# A nanobody against molybdopterin converting factor subunit 1

How does a binder grip a surface that is partly oily and partly charged? The site on our target, molybdopterin converting factor subunit 1 from Halobacillus, combines hydrophobic strand residues, several glutamates and a flexible-looking, glycine-rich tail. Covering oily surface tends to pay, but stripping water from a charge costs energy unless a partner replaces it.

The target sequence: MLNKILFFAELQEKIGKESVEIDVTGKTVKQVKELMDSEHGLVKVHDAMTAINEEFATSDMVIEKDDVVAFIPPVSGG

The starting nanobody: EVQLQASGGGLVQAGGSLRLSCAASRSVSSLLAVGWYRQAPGKQRELVASIFWNGGTYYPDSVKGRFAISRDNAENTVYLQMNSLKPEDTAVYYCNTTTFRFEIFWGQGTQVTVSS

In silico complex, binder last:
């Protein structure tokens, strides 16, 4: 079962697309960030806020079936 | 579902300016992010500006300092002010939005042509 992962700002620019679909059910947020770093070179993902569905998540939280994950890096305040 | 209408494109000489508008069918203040993208013939679509729910913005280096994204919550519209335009900025410009449910909606494009 695939989870959708959304990227924003410099992460989106680096990976070249708005989202990917990948099976990460059962992994923690930290593990998913490590995977994005190793598979796509997204070093800055470690600095990003993470949201699961509609709520911000901590690095220890586990991705469940059908969860949508978003990585939002720090952005300028305007 | 969010419907988006992009407008404001046109023909302009190098060094000139244009302001693009992206009108949304729902409140822009309730959206996680609004992005402007461009696609030139034969090239992949690329991000040129984003504005987030908290007012944060992002620009790639190719447009930083020349483009400014802004939001008018009263008009449910996001603007892209493009200054110091170059022929390399010629493209169809699109806006999209991402909701807090992570749904992505795209608008139709508006042509920007910068002549030398």
């Amino acid at each position: 079962m695939l989870n959708k992962i959304l990227f924003f700002a410099e992460l989106q620019e680096k990976i070249g697309k708005e989202s990917v679909e990948i099976d990460v059910t059962g992994k923690t947020v930290k593990q998913v960030k490590e995977l994005m770093d190793s598979e796509h070179g997204l070093v800055k993902v470690h600095d990003a806020m993470t949201a699961i569905n509609e709520e911000f998540a901590t690095s220890d939280m586990v991705i469940e079936k059908d969860d949508v994950v978003a990585f939002i890096p720090p952005v300028s305040g305007g | 579902e969010v419907q988006l209408q992009a407008s404001g494109g046109g023909l302009v000489q190098a060094g000139g300016s244009l302001r693009l508008s992206c009108a949304a069918s729902r409140s822009v203040s309730s959206l996680l992010a609004v992005g402007w993208y461009r696609q030139a013939p034969g090239k992949q679509r690329e991000l040129v500006a984003s504005i987030f729910w908290n007012g944060g913005t992002y620009y790639p280096d190719s447009v930083k300092g020349r483009f400014a994204i802004s939001r008018d919550n009263a008009e449910n519209t996001v603007y892209l002010q493009m200054n110091s335009l170059k022929p390399e900025d010629t493209a169809v410009y699109y806006c999209n939005t991402t909701t807090f449910r992570f749904e992505i909606f795209w608008g139709q494009g508006t042509q920007v042509t910068v002549s030398s």

All structures and outcomes here are computed; none is measured in the laboratory. Numbering runs sequentially along each chain and follows no antibody scheme. Every swap is in one of the nanobody's binding loops, CDR1 to CDR3, and each trial builds on the baseline, the best design so far.

## Trial 1: F100S and I104V

What happens when two CDR3 side chains shrink?

Prediction: Binding is impaired. In the baseline, F100 only grazes target N53 and E54, and I104 target L6 and E18. The variant cannot be placed reliably on the target, and such light contacts do not explain why.

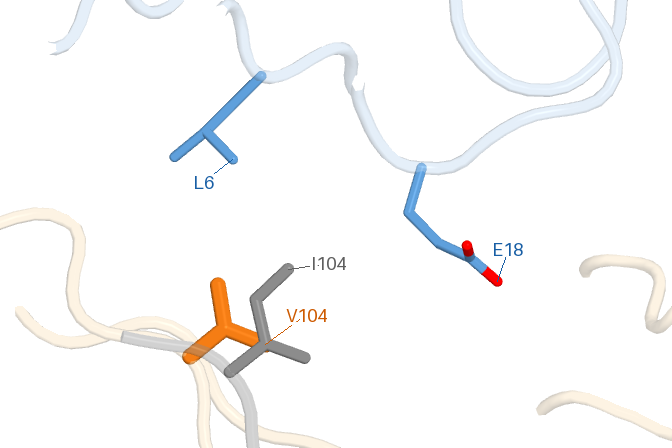
I104V near target L6 and E18, with the old side chain gray, the new one orange and target residues blue. Here and below, any dashes link polar atoms that lie close in one sampled model; the discussion ignores those that don't recur across predictions.

## Trial 2: L32K and R101I

What if CDR1 gains a positive charge while CDR3 gives one up?

Prediction: The pair greatly impairs binding, leaving no dependable model of the complex. L32 lies against target F8, and R101 forms a salt bridge with target E54. Lysine may be too polar for the first job, and isoleucine cannot do the second.

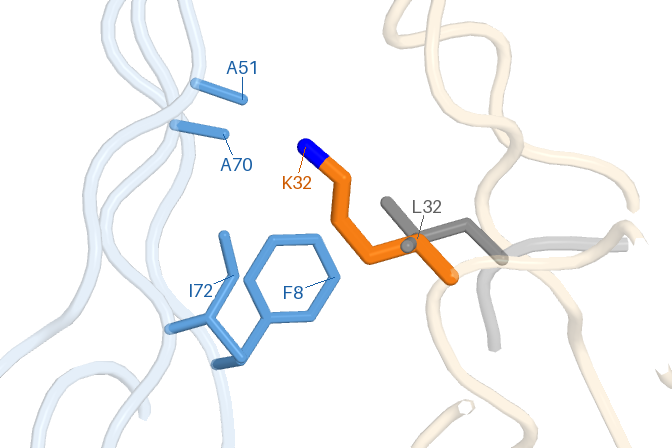
L32K with target F8, A51, A70 and I72.

## Trial 3: T57L, Y58S and R101E

How do two CDR2 swaps fare alongside a charge reversal in CDR3?

Prediction: They impair binding, and the docking becomes uncertain. Baseline T57 bonds backbone to backbone with target S76, while Y58 covers target A9 and E10 and hydrogen-bonds to E13. Serine lacks that reach, and glutamate at 101 could repel target E54.

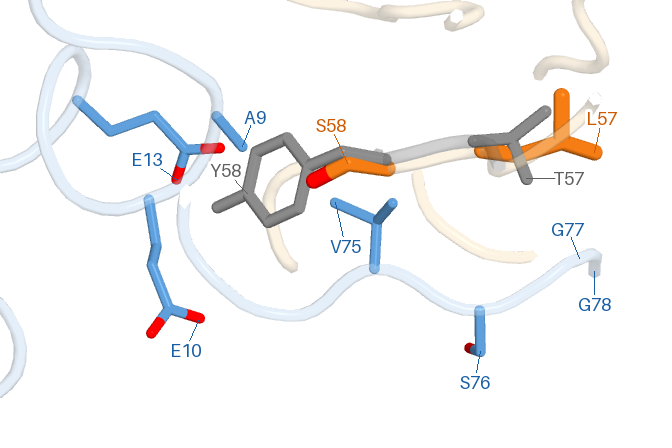
Y58S and T57L with target A9, E10, E13 and S76.

## Trial 4: G56L, Y58W and F102Y

Is there room for larger side chains in CDR2 and CDR3?

Prediction: Binding is strongly impaired, with no clear placement. Baseline G56 skims the target's tail, and F102 sits in a mostly hydrophobic patch formed by target L6, A51, N53, V68 and A70. A hydroxyl may suit that patch poorly, though crowding at 56 or losing Y58's hydroxyl could also matter.

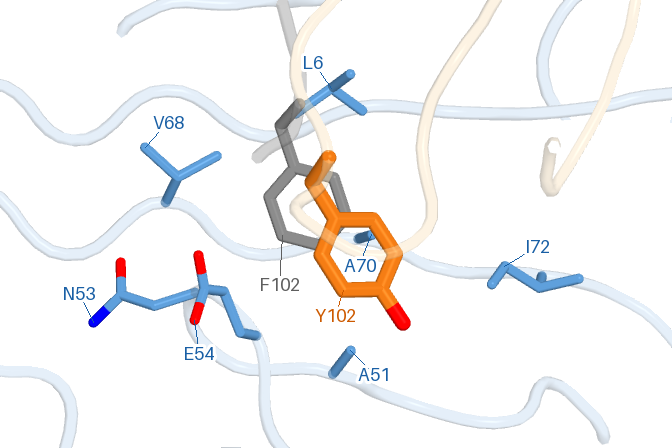
F102Y with target L6, A51, N53, V68 and A70.

## Trial 5: Y58F, F100Y and F102L

Suppose CDR2 loses a hydroxyl, CDR3 gains one, and a CDR3 ring becomes leucine?

Prediction: Binding improves greatly, and this becomes the baseline. L102 keeps target A51, N53, V68 and A70, giving up L6 and reaching V69. F58 still covers target A9 and E10 without the E13 bond, and Y100 stays peripheral. Binder L32 and L47 lose their contacts with target F8 and A9, respectively. Leucine may fit the patch better than a flat ring, but no swap is isolated.

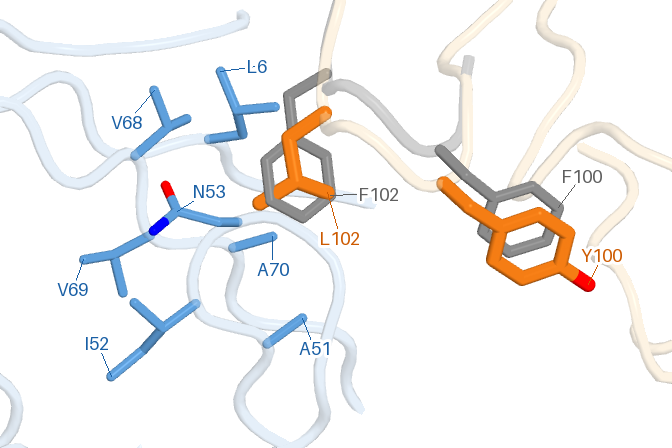
F102L and F100Y with target A51, N53, V68, V69 and A70.

## Trial 6: F58M and R101I

Can aliphatic side chains replace a CDR2 ring and a CDR3 arginine?

Prediction: A large impairment of binding follows, and no trustworthy complex emerges. The swaps remove the ring lying on target A9 and E10 and the charge paired with target E54. Either loss could be responsible.

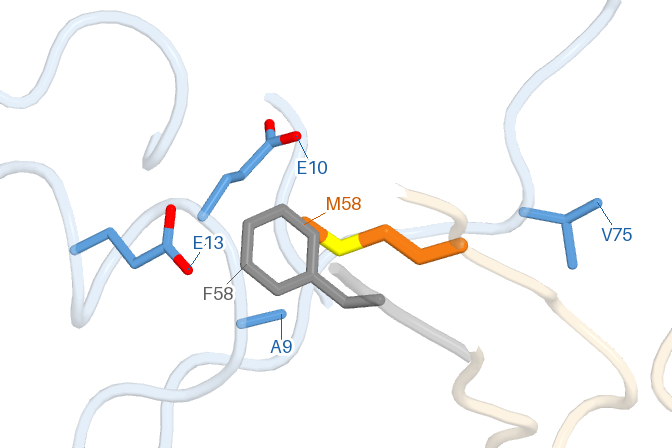
F58M with target A9, E10 and E13.

## Trial 7: A33Q and F58Y

What comes of lengthening a CDR1 side chain and returning tyrosine to 58?

Prediction: Binding improves, and both swaps enter the baseline. Q33 rests on target F8, as alanine does. Y58 keeps target A9 and E10, adds packing against E13 and recovers the hydrogen bond to it. A hydroxyl is a natural donor for a carboxylate, so this plausibly helps, although Q33 may share the credit.

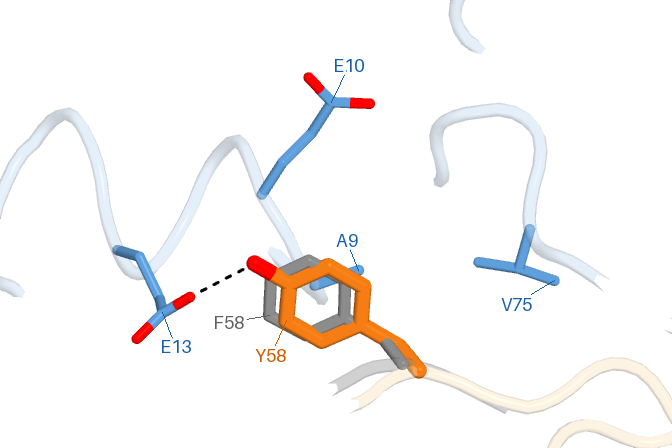
F58Y with target A9, E10 and E13.

## Trial 8: Q33Y, R101N and L102H

How does the site take a CDR1 tyrosine and two neutral polar residues in CDR3?

Prediction: These swaps impair binding severely. Y33 still meets target F8, and N101 touches target E54 without a salt bridge. H102 hydrogen-bonds to the backbone of target N53 and V68, exchanging contact with V69 for L6, while binder I104 leaves L6. The new bonds apparently cannot offset the lost charge pair and the added polarity in an oily patch.

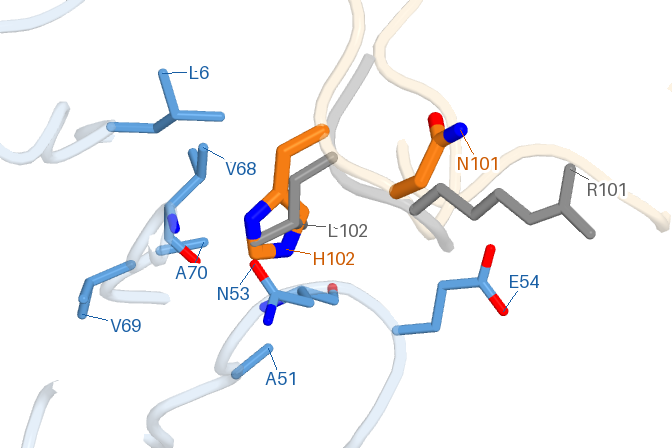
L102H and R101N with target N53, E54, V68 and V69.

## Trial 9: Y58R, Y100F and L102I

What about arginine in CDR2 with two conservative CDR3 swaps?

Prediction: Binding is heavily impaired, and the binder's position is unresolved. Arginine might seem suited to target E10 and E13, but it replaces Y58's packed ring. Isoleucine branches nearer the backbone than leucine and may fit differently around target V68. Y100 has little contact to lose.

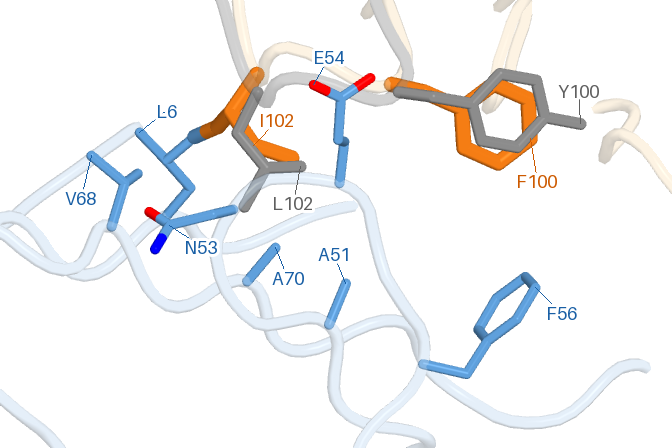
L102I and Y100F with target A51, N53, E54, V68 and A70.

## Trial 10: Q33R and Y58F

What follows from charging CDR1 and removing the CDR2 hydroxyl?

Prediction: Together they sharply impair binding, with no reliable docking. Phenylalanine cannot hydrogen-bond to target E13, yet it belongs to the successful design of trial 5. Suspicion therefore leans toward the long, charged R33 beside target F8.

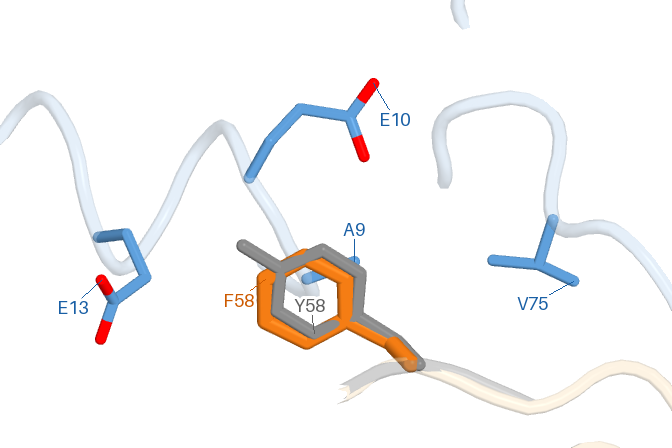
Y58F with target A9, E10 and E13.

## Trial 11: F52Y, G56I and I104T

How do two larger CDR2 residues combine with a smaller one in CDR3?

Prediction: The combination greatly impairs binding. Y52 keeps target F8 and I72 and bonds to the A9 backbone, but leaves V75, which I56 now covers. Binder T57 loses its backbone bond to target S76, and T104 only brushes target L6, where isoleucine packs. A displaced tail and thinner hydrophobic cover are both plausible costs.

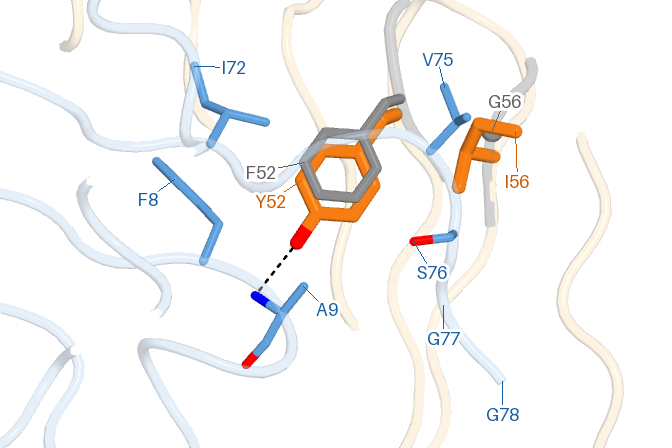
F52Y and G56I with target F8, A9, I72, V75 and S76.

## Trial 12: L32S, T57N and Y100S

What does a small polar swap in each loop do?

Prediction: Binding is badly impaired. Baseline L32 leans on target I72, whereas S32 finds no lasting contact, and binder L102 slips off target V69. N57 keeps the backbone bond to target S76 and S100 remains marginal, so lost packing at 32 is the likeliest explanation.

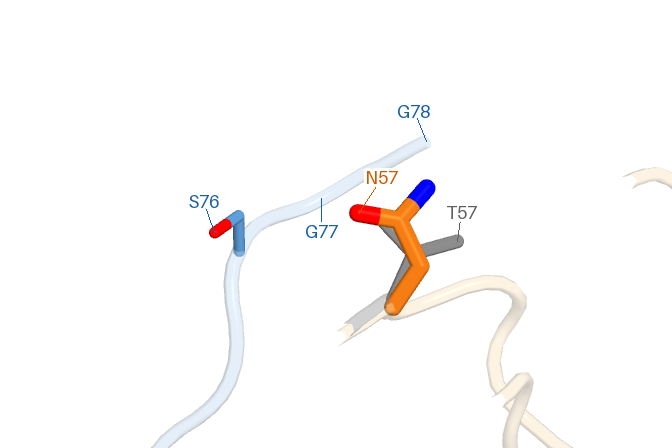
T57N with target S76, G77 and G78.

## Trial 13: Q33R, W53Y and G56Y

What about arginine in CDR1 with two tyrosines in CDR2?

Prediction: Again binding is strongly impaired, and the complex cannot be modelled with confidence. Baseline W53 spans target M49, F56 and I72, a hydrophobic surface that tyrosine may cover less well. Charge beside target F8 and bulk beside the tail are equally possible causes.

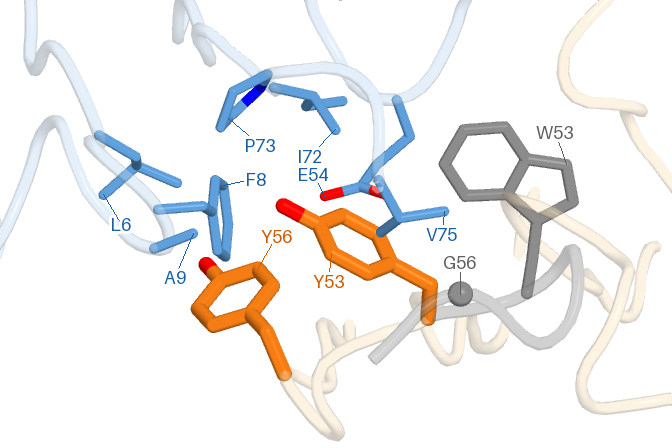
W53Y and G56Y with target F8, I72, P73 and V75.

## Trial 14: G55D and T57S

Does it matter if CDR2 gains an acid and loses a methyl group?

Prediction: Binding is essentially unchanged, and the baseline stays. Like glycine, D55 only skims the target's tail. S57 preserves the bond to target S76, which uses backbone atoms and needs no methyl group.

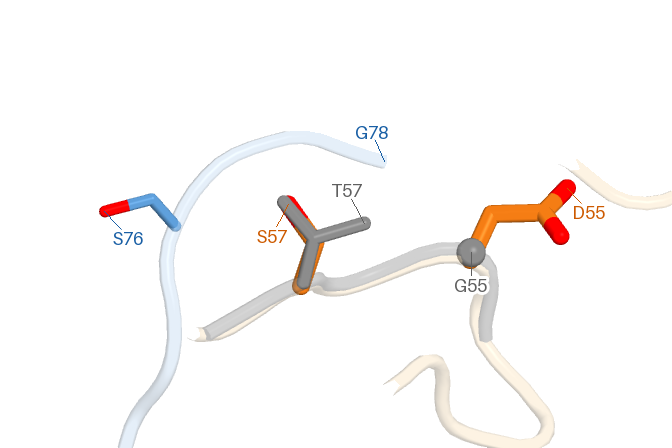
T57S and G55D with target S76 and G78.

## Trial 15: Y58S and L102F

What if a ring leaves CDR2 and another returns to CDR3?

Prediction: The exchange impairs binding by a wide margin. S58 touches target A9 but loses E10 and E13, and F102 misses target I52 and V69, both reached by baseline L102. Framework residue L47 gains contact with target A9 and Q12, apparently too little to compensate.

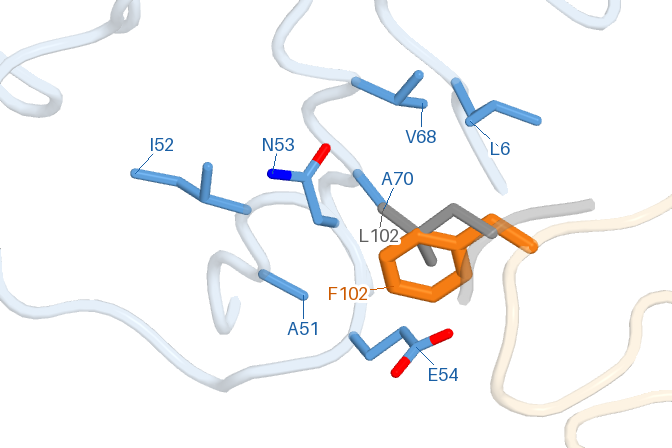
L102F with target A51, I52, N53, V68 and A70.

## Trial 16: G56V, T57R and R101Q

Can the arginine move from CDR3 to CDR2, with a valine beside it?

Prediction: Binding is greatly impaired. V56 gains packing on target V75, but R57 makes no persistent contact, so the S76 bond is gone. Q101 still touches target E54 without pairing charges. Both polar losses probably count.

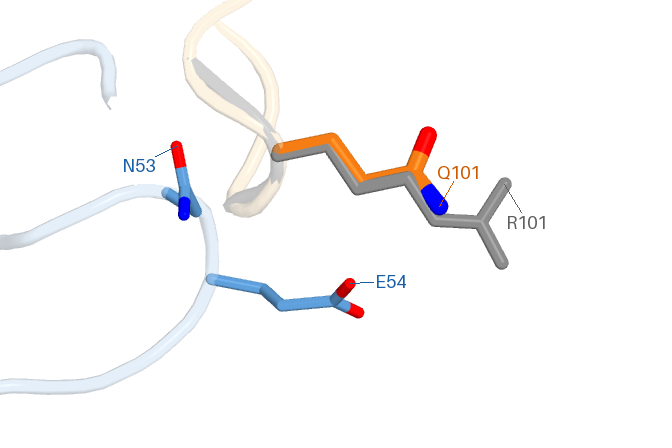
R101Q with target N53 and E54.

## Trial 17: G56Y and Y100R

How do tyrosine in CDR2 and another arginine in CDR3 fare?

Prediction: They impair binding substantially. R100 merely grazes target E54, and Y56 grazes target E10, P74 and V75. Binder F52 loses target V75, and T57 loses its S76 bond. As in trials 11 and 16, a side chain at 56 accompanies loss of that bond, suggesting that glycine leaves room for the tail.

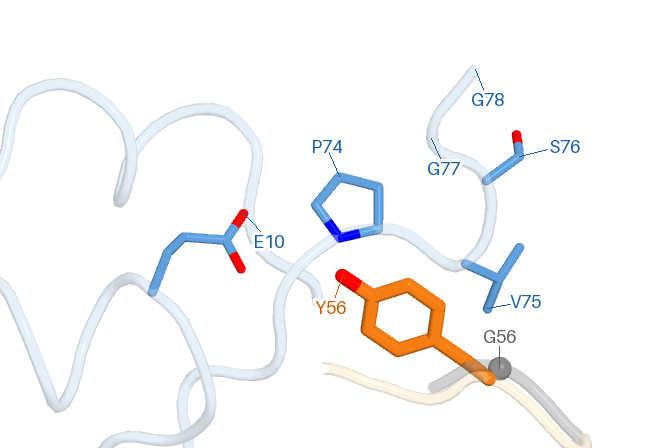
G56Y with target E10, P74, V75 and S76.

## Trial 18: G55Q, T57W and Y100S

What if two CDR2 residues grow while one in CDR3 shrinks?

Prediction: Binding holds about level, so the baseline stays. W57 keeps the backbone bond and lies against target S76 and G77, while binder L32 regains target F8. Q55 and S100 hardly engage the target. The extra packing brings no evident net gain.

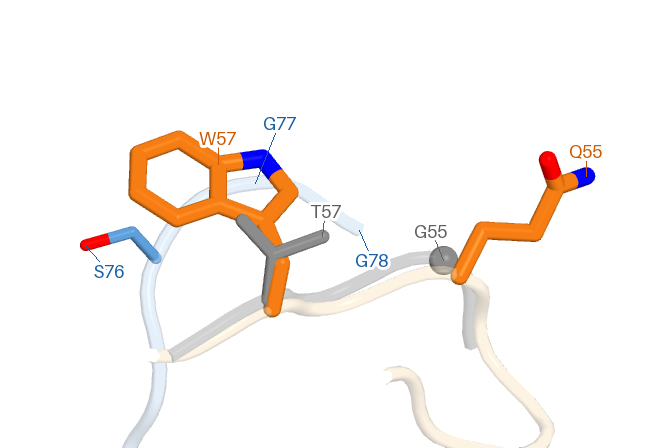
T57W and G55Q with target S76, G77 and G78.

## The resulting design

The best design comes from trial 7. It carries A33Q, F100Y and F102L, with tyrosine restored at 58. Its interface is confidently modelled, and it is predicted to bind much better than the start.

Its sequence: EVQLQASGGGLVQAGGSLRLSCAASRSVSSLLQVGWYRQAPGKQRELVASIFWNGGTYYPDSVKGRFAISRDNAENTVYLQMNSLKPEDTAVYYCNTTTYRLEIFWGQGTQVTVSS

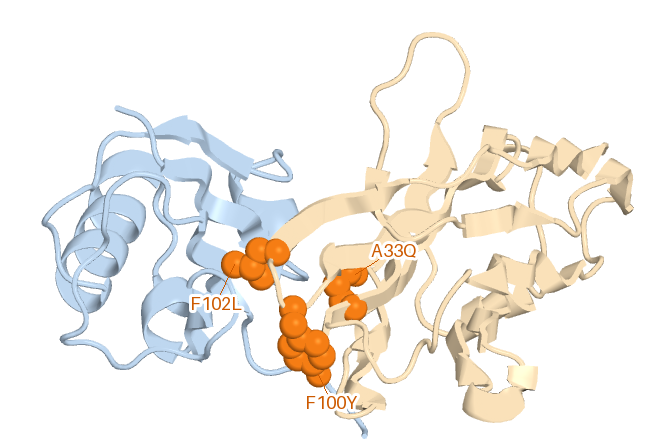
The final complex, with the target pale blue, the binder pale orange and side chains that differ from the start as orange spheres.

## What this target wants

Since swaps always come in groups, preferences at single positions are inferences. The predictions favor hydrophobic cover: leucine at binder 102 in the patch around target A51, V68 and A70, with L32, F52 and W53 around target I72, and I104 on target L6. Target F8 is met by binder F52, T98 and Q33.

They also favor specific polar partners: binder R101 for target E54, and Y58, offering both ring and hydroxyl, for target A9, E10 and E13. The untested framework residues Y37 and R45 pair with target Q12 and E18. Position 57 supplies a backbone bond to target S76 and can accept quite different side chains, while 55 and 100 appear more forgiving than the core.

The predictions argue against replacing binder G56, removing the positive charge at 101, putting arginine at 33, shrinking 58, or making 32 or 102 polar. New hydrogen bonds do not appear to repay the disruption of these contacts.